The binder covered a patch of loops on a bacterial flavodoxin, where an exposed tryptophan sits among acidic side chains and small residues. Flavodoxins are small electron carriers that use a flavin cofactor.

Target sequence: MKINIIYWSGTGNTQMMAEAIAQGAEEAGAEVAVIPVSEADPSKIDADVVILGCPAMGAENLEESEFGPFYDSVKDKLAGKKLALFGSYDWGDGEWMRTWQADAEEAGAVMLAEGLIVNNTPDDEGLEKCRSLGAKAAT

Starting binder, a 79-residue minibinder: MEKEVKKLKEMEAQLDALIMLYYIIKPRLLELAEKLGGKEQEAIEEIIEAMKAVLRAVQKEVYKQKKKVKRLQKAEAAQ

Predicted structure:
Amino acid sequence: MKINIIYWSGTGNTQMMAEAIAQGAEEAGAEVAVIPVSEADPSKIDADVVILGCPAMGAENLEESEFGPFYDSVKDKLAGKKLALFGSYDWGDGEWMRTWQADAEEAGAVMLAEGLIVNNTPDDEGLEKCRSLGAKAAT
Amino acid sequence: MEKEVKKLKEMEAQLDALIMLYYIIKPRLLELAEKLGGKEQEAIEEIIEAMKAVLRAVQKEVYKQKKKVKRLQKAEAAQ
Repeated sequence: MKINIIYWSGTGNTQMMAEAIAQGAEEAGAEVAVIPVSEADPSKIDADVVILGCPAMGAENLEESEFGPFYDSVKDKLAGKKLALFGSYDWGDGEWMRTWQADAEEAGAVMLAEGLIVNNTPDDEGLEKCRSLGAKAAT
Repeated sequence: MEKEVKKLKEMEAQLDALIMLYYIIKPRLLELAEKLGGKEQEAIEEIIEAMKAVLRAVQKEVYKQKKKVKRLQKAEAAQ
């Protein structure tokens, strides 16, 4: 099973989440690629499972310079794709993730779980949730 | 309709300014809380939580106004 984790991270919080998800998926026996969105092209969604990560930006938006354009370029290919979403946030309460998940569902993605959110720097509980998501994606 | 779009833009600018202020102030408050500890640290952390609550409240009002503008634009397009 091949899992591609594609993410954008500013301060490193979402990157920590991506690495923990990868750890959980690898421990469950999946072949995992962890790909910063700056190094991704649309072909990177050609995996058995895709996991996308982006923190809440501005007034609860996806990151606009790199992640937004990537997501727009692959959104019409999400129909039937097994997908999970994750990201970190600061002051909000998860609205960016609820909006994002609704958009992905409308595009036809098969959501593996509710979008995983962690406030600021992941603590041990947050990292365990990330590993669990990765293990779930590998099954 | 033009009045409601202008109101929305003003509200969005206010929210953006508050978010910017939050990110300027929060790191300095956290540094001070770490230095002081104790009751002062707790008070500073409460101030940060209050700032977050204000941002969330303002964002909810912006969201309501966005929905109102969208509804008005749909009604106008259907004529």

All structures here were modelled, and every effect on binding came from a calculation on the interface, with no experiment behind it.

Two binder helices faced the patch. From the first, L15 and I19 lay against the target's A59, while Y22, Y23 and K26 met its D90. The target's W91 nestled between I19, Y22 and Y23 on that side and K52, L55, R56 and Q59 of the second helix. Each variant was built from and compared with the template, the best design up to that point.

The first variant, Y22F/K52E, altered a tyrosine that hydrogen-bonded to the target's D90 and a lysine that leaned on its W91. It underperformed badly in silico, and no reliable binding pose emerged. Losing the hydroxyl removed a hydrogen-bond donor, and glutamate brought negative charge to an acidic patch; either could have been responsible.

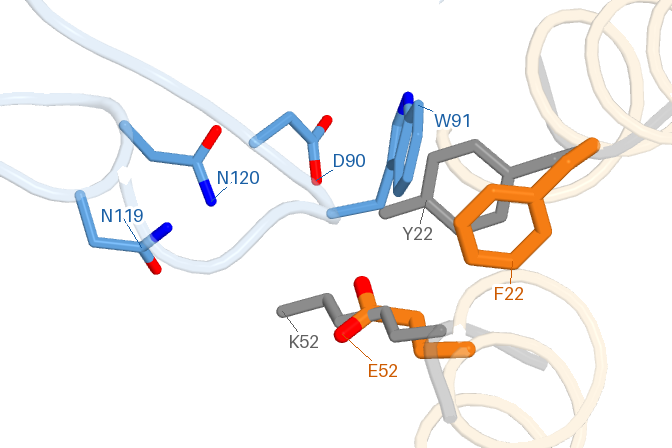
Y22F/K52E overlaid on the template's pose near target D90, W91, N119 and N120, with old side chains gray, new ones orange and target residues blue. Dashes in these pictures mark polar contacts in a single prediction; the text follows the consensus of the predictions, so the two can differ.

In L15I/R56Y, the leucine had touched the target's A59, and the arginine had lain along its W91, G92 and D93, hydrogen-bonding to the W91 backbone. The pair was expected to hurt greatly, and the binder could not be placed with confidence. A rigid ring may have been a poor substitute for arginine's long, flexible donor.

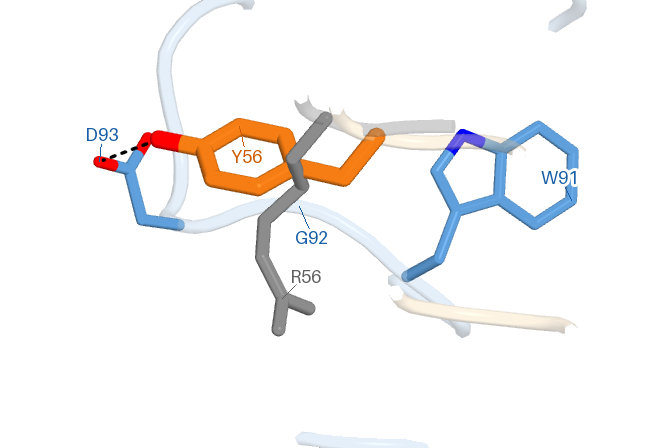
R56Y with target W91, G92 and D93.

K26R/L55F changed the lysine that formed a salt bridge with the target's D90 and a leucine beside its W91. This variant fell far below the template in silico, with no dependable pose. Arginine kept the charge, but both replacements were bulkier, so crowding was a possible cause.

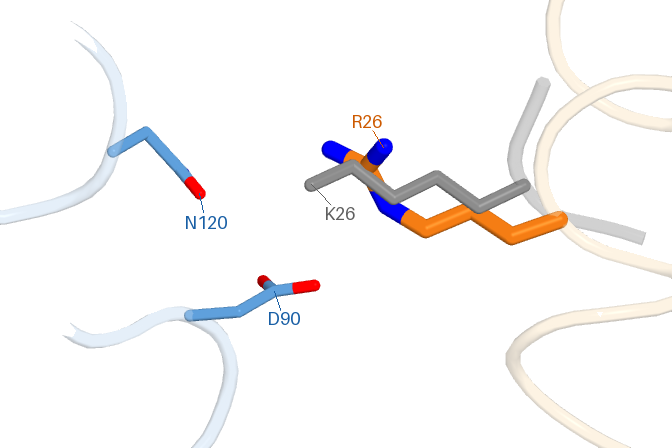
K26R near target D90 and N120.

Y23F/R56M took the hydroxyl off a ring resting on the target's D90 and W91 and replaced the arginine bonded to the W91 backbone. It was expected to hurt severely. Both new side chains preserved the old packing, but methionine could not donate the hydrogen bond. That loss, along with the positive charge, was the likeliest explanation.

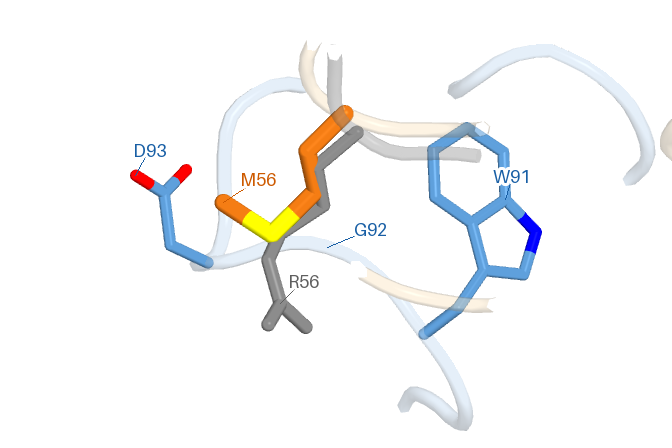
R56M alongside target W91, G92 and D93.

Next came K26A/Q59M, at the lysine paired with the target's D90 and a glutamine touching its E60 and W91. The variant underperformed by a wide margin in silico, and its placement was uncertain. Alanine could not make the salt bridge, and methionine offered little polar character to an acidic neighbour.

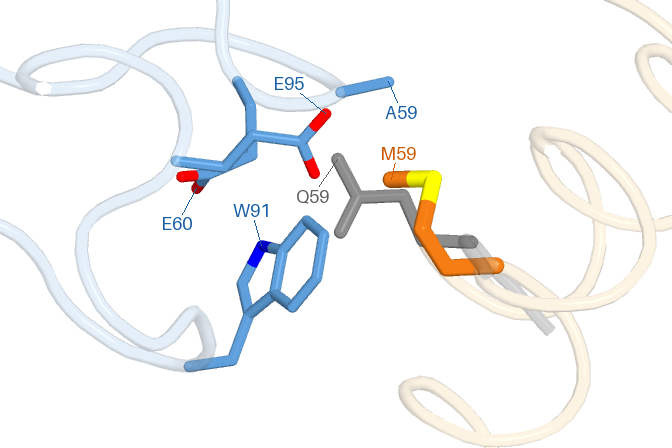
Q59M overlaid on the template's pose, with target A59, E60, W91 and E95.

L15K/K52T replaced the leucine on the target's A59 and the lysine on its W91. A large loss was predicted, with no convincing pose. Lysine's long hydrocarbon stem can lie against an aromatic ring, and threonine, short and unfavourable in helices, may have failed to fill that role.

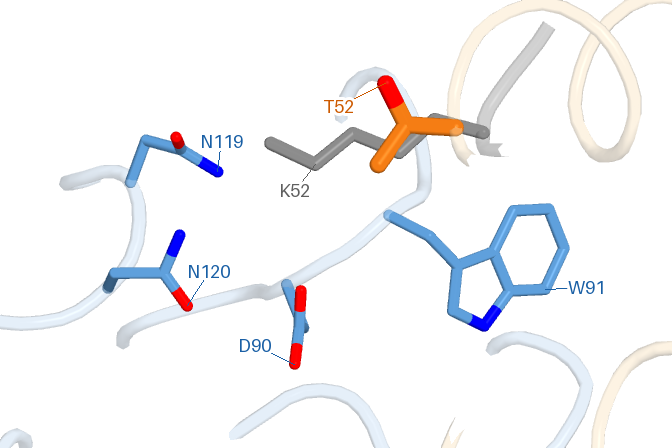
K52T near target D90, W91, N119 and N120.

Y23K/K52Q changed two neighbours of the target's W91, the tyrosine having also touched its D90. This was expected to hurt a great deal. The model settled on no trustworthy arrangement, so contacts could not reveal whether the lost ring or the relocated charge mattered more.

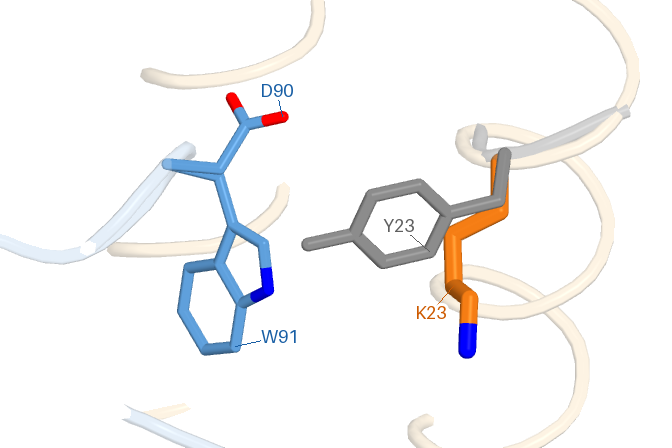
Y23K overlaid on the template's pose beside target D90 and W91.

With Y23N/L55F, the same tyrosine shrank and the leucine against the target's W91 grew. The variant underperformed in silico, though less drastically than those before it. Binder F55 still packed on the tryptophan, but N23 made no lasting contact and Y22 lost touch with that ring. New contacts from binder K52 to target D90 (a salt bridge) and binder Y63 to target E95 apparently did not make up for the thinner packing.

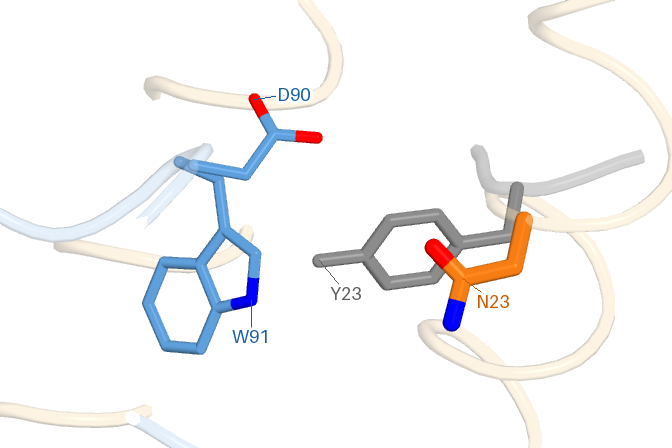
Y23N with target D90 and W91.

Y23I/R56S replaced the ring on the target's D90 and W91 and the arginine spanning its W91 to D93. It was expected to hurt heavily. Binder I23 found no steady partner, Y22 left the tryptophan, and S56 made only a hydrogen bond to the target's G92 backbone. Binder K52 bonded to the target's D90 backbone and Y63 reached its E95, but stripping cover from both sides of the tryptophan probably outweighed these gains.

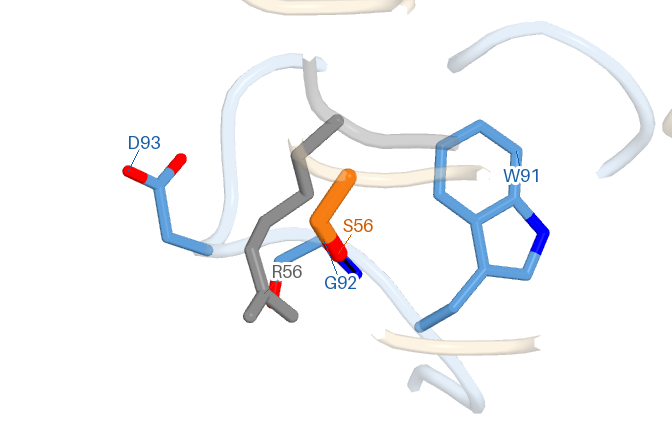
R56S next to target W91, G92 and D93.

Y23L/K26F put hydrophobic residues in place of two that met the target's D90. It underperformed sharply in silico. The binder shifted, bringing L23 to the target's G10 and F26 to its T11. Binder I19 lost its packing, Y22 lost its hydrogen bond, and D16 came close to the like-charged target E64. Without the salt bridge, the first helix may have lacked an anchor.

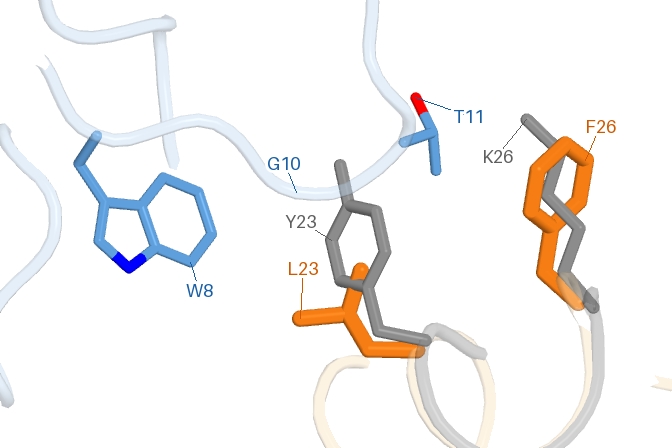
Y23L/K26F near target W8, G10 and T11, with the old binder overlaid on the new pose.

Y23F/Y63K combined a change at the ring on the target's D90 and W91 with one at a second-helix tyrosine that only grazed its E95. This variant outperformed the template in silico and took its place. Binder F23 packed as tyrosine had, and K63 formed a salt bridge with the target's E95, although Q59 lost contact with its E60. The new charge pair was the probable benefit, though it was not tested alone. The tolerance of F23 also pointed to R56M as the earlier liability.

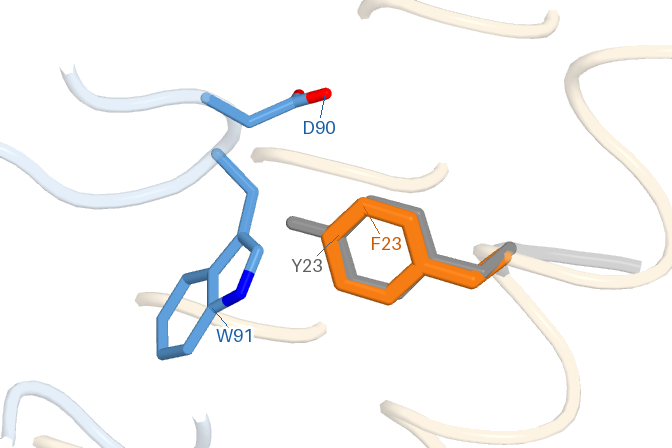
Y23F against target D90 and W91.

On this template, E2K/D16E changed two first-helix residues, one clear of the interface and one just brushing the target's A59. The variant was level with the template in silico and was not kept. Neither new side chain held a contact, consistent with peripheral positions, and small packing gains by binder R56 and Q59 made no evident difference.

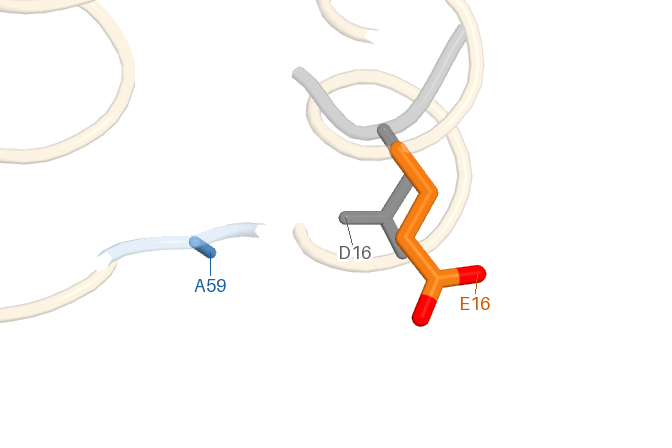
D16E near target A59.

K26N/K52W replaced the lysine bridging to the target's D90 and the lysine lying on its W91. It was expected to hurt badly, and no credible pose was found. Two positive charges had vanished from an acidic site, and the added tryptophan may also have been too large.

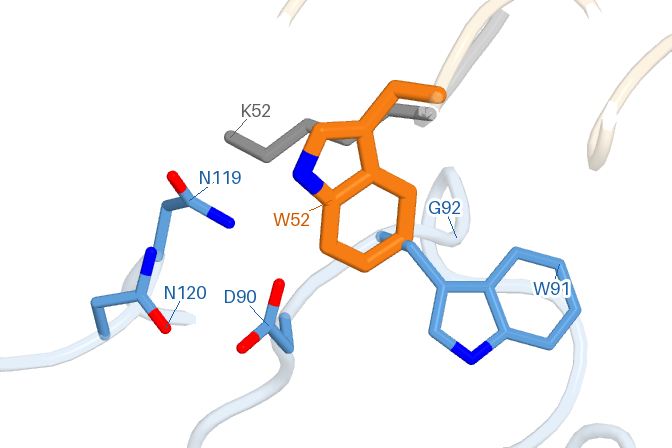
K52W overlaid on the template's pose, with target D90, W91, G92, N119 and N120.

K26M/Q59M revisited the partner of the target's D90 and the glutamine on its W91. The variant underperformed greatly in silico, again without a secure pose. Methionine roughly matches lysine's shape, which suggested that the charge mattered, but Q59M accompanied this change just as it had K26A and could have shared the blame.

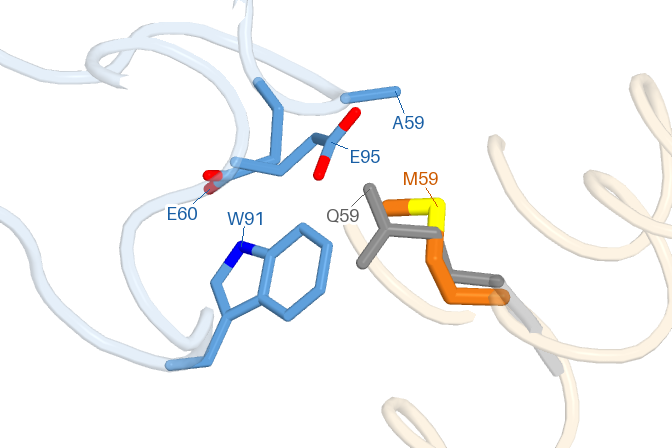
Q59M overlaid on the template's pose among target A59, E60, W91 and E95.

F23K/Q59H altered the ring on the target's D90 and W91 and the glutamine that also touched W91. It was expected neither to help nor to hurt appreciably, so the template stayed. Binder K23 had no steady contact, whereas H59 packed on the target's E60, W91 and E95 and hydrogen-bonded to E95. A gain at one position may have offset a loss at the other.

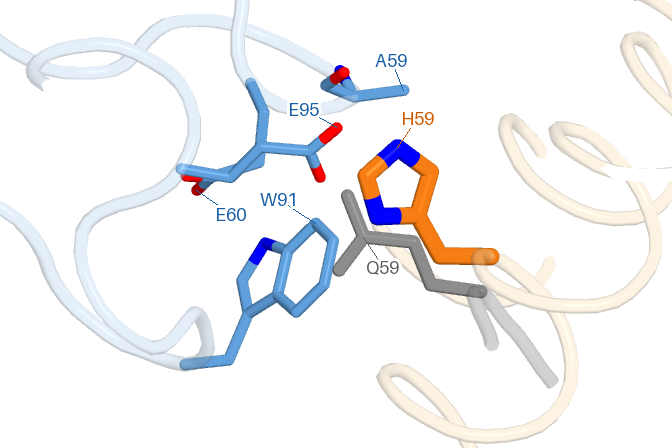
Q59H with target A59, E60, W91 and E95.

In I19Y/Y22E, the isoleucine had spanned the target's A59 and W91, and the tyrosine had touched W91 and bonded to its D90. The pair underperformed severely in silico, leaving the pose unresolved. A large ring may have crowded the isoleucine's niche, while glutamate would be expected to repel the aspartate.

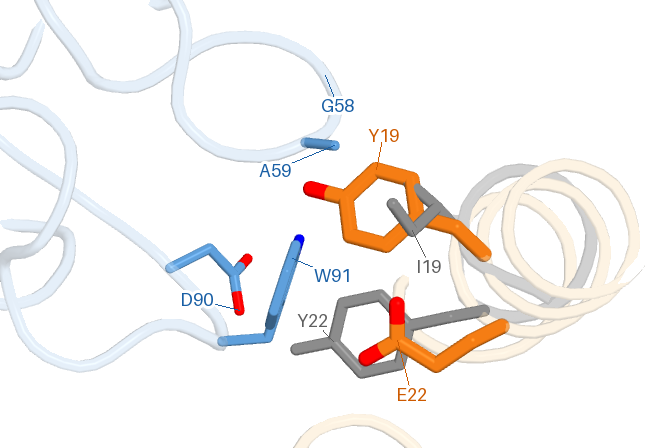
I19Y/Y22E overlaid on the template's pose near target G58, A59, D90 and W91.

L15Y/Q59Y changed a leucine that now only skimmed the target's A59 and the glutamine on its W91. It was expected to hurt substantially. Binder Y15 hydrogen-bonded to the target's G58 backbone and W91, and Y59 to its D93, but the pose moved. Binder F23 left the target's D90, K52 left its W91, and R56 lost its backbone bond. The two large rings seemed to win new contacts at the expense of established ones.

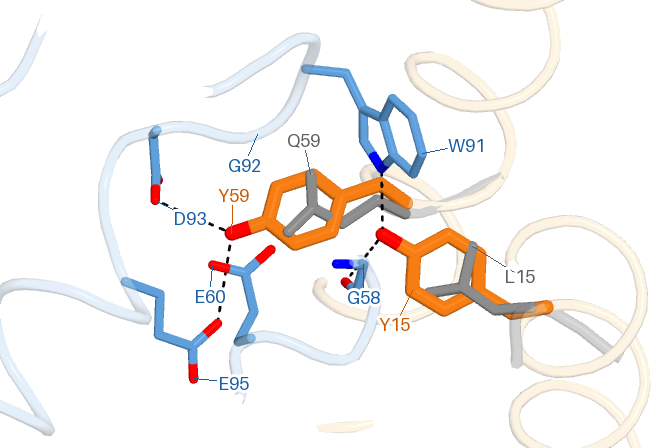
L15Y/Q59Y near target G58, E60, W91, G92, D93 and E95, with the old binder overlaid on the new pose.

L15Q/Q59H changed the same two residues, by the target's A59 and W91 respectively. It outperformed the template in silico and was adopted. Binder Q15 remained marginal, while H59 packed on the target's A59, E60, W91 and E95 and hydrogen-bonded to E95. Histidine's compact polar ring, this time with F23 retained, was the likely source of the gain, although a contribution from L15Q could not be excluded.

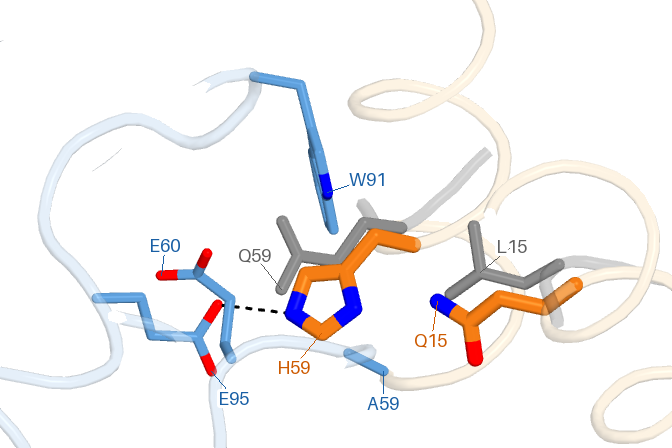
L15Q/Q59H with target A59, E60, W91 and E95.

That variant was the best overall. It carried L15Q/Y23F/Q59H/Y63K, outperformed the starting design in silico, and had a confidently modelled interface.

Final binder: MEKEVKKLKEMEAQQDALIMLYFIIKPRLLELAEKLGGKEQEAIEEIIEAMKAVLRAVHKEVKKQKKKVKRLQKAEAAQ

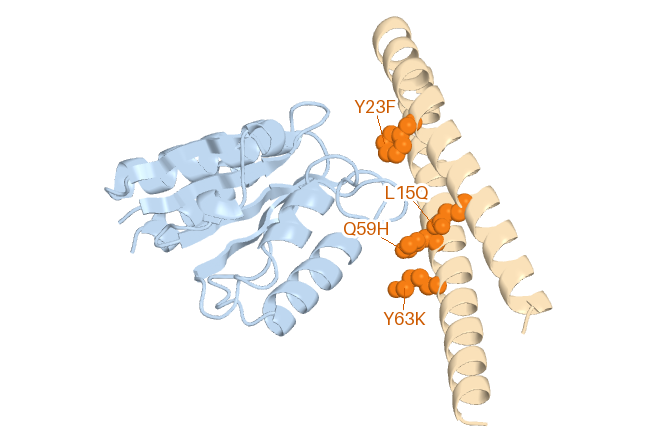
The final complex, with the target pale blue, the binder pale orange and side chains that differ from the start as orange spheres.

The predictions favored a binder that enclosed the target's W91 and gave the nearby acids complementary partners. The enclosure used aliphatic I19 and L55, aromatic Y22 and F23, and the long side chains of K52 and R56, with the arginine also bonding to the target's backbone. The target's D90 was served by the binder's Y22 hydroxyl and K26 charge, and its E95 by a polar ring at binder position 59 and a lysine at 63. Binder position 23 did not need a hydroxyl, and positions 2, 15 and 16 accepted some polar changes.

The predictions disfavored variants that replaced binder K26, K52 or R56, placed acids near the target's D90 and W91, or added bulky rings around that tryptophan. Because changes always came in pairs, these preferences were better supported as a pattern than at any single position.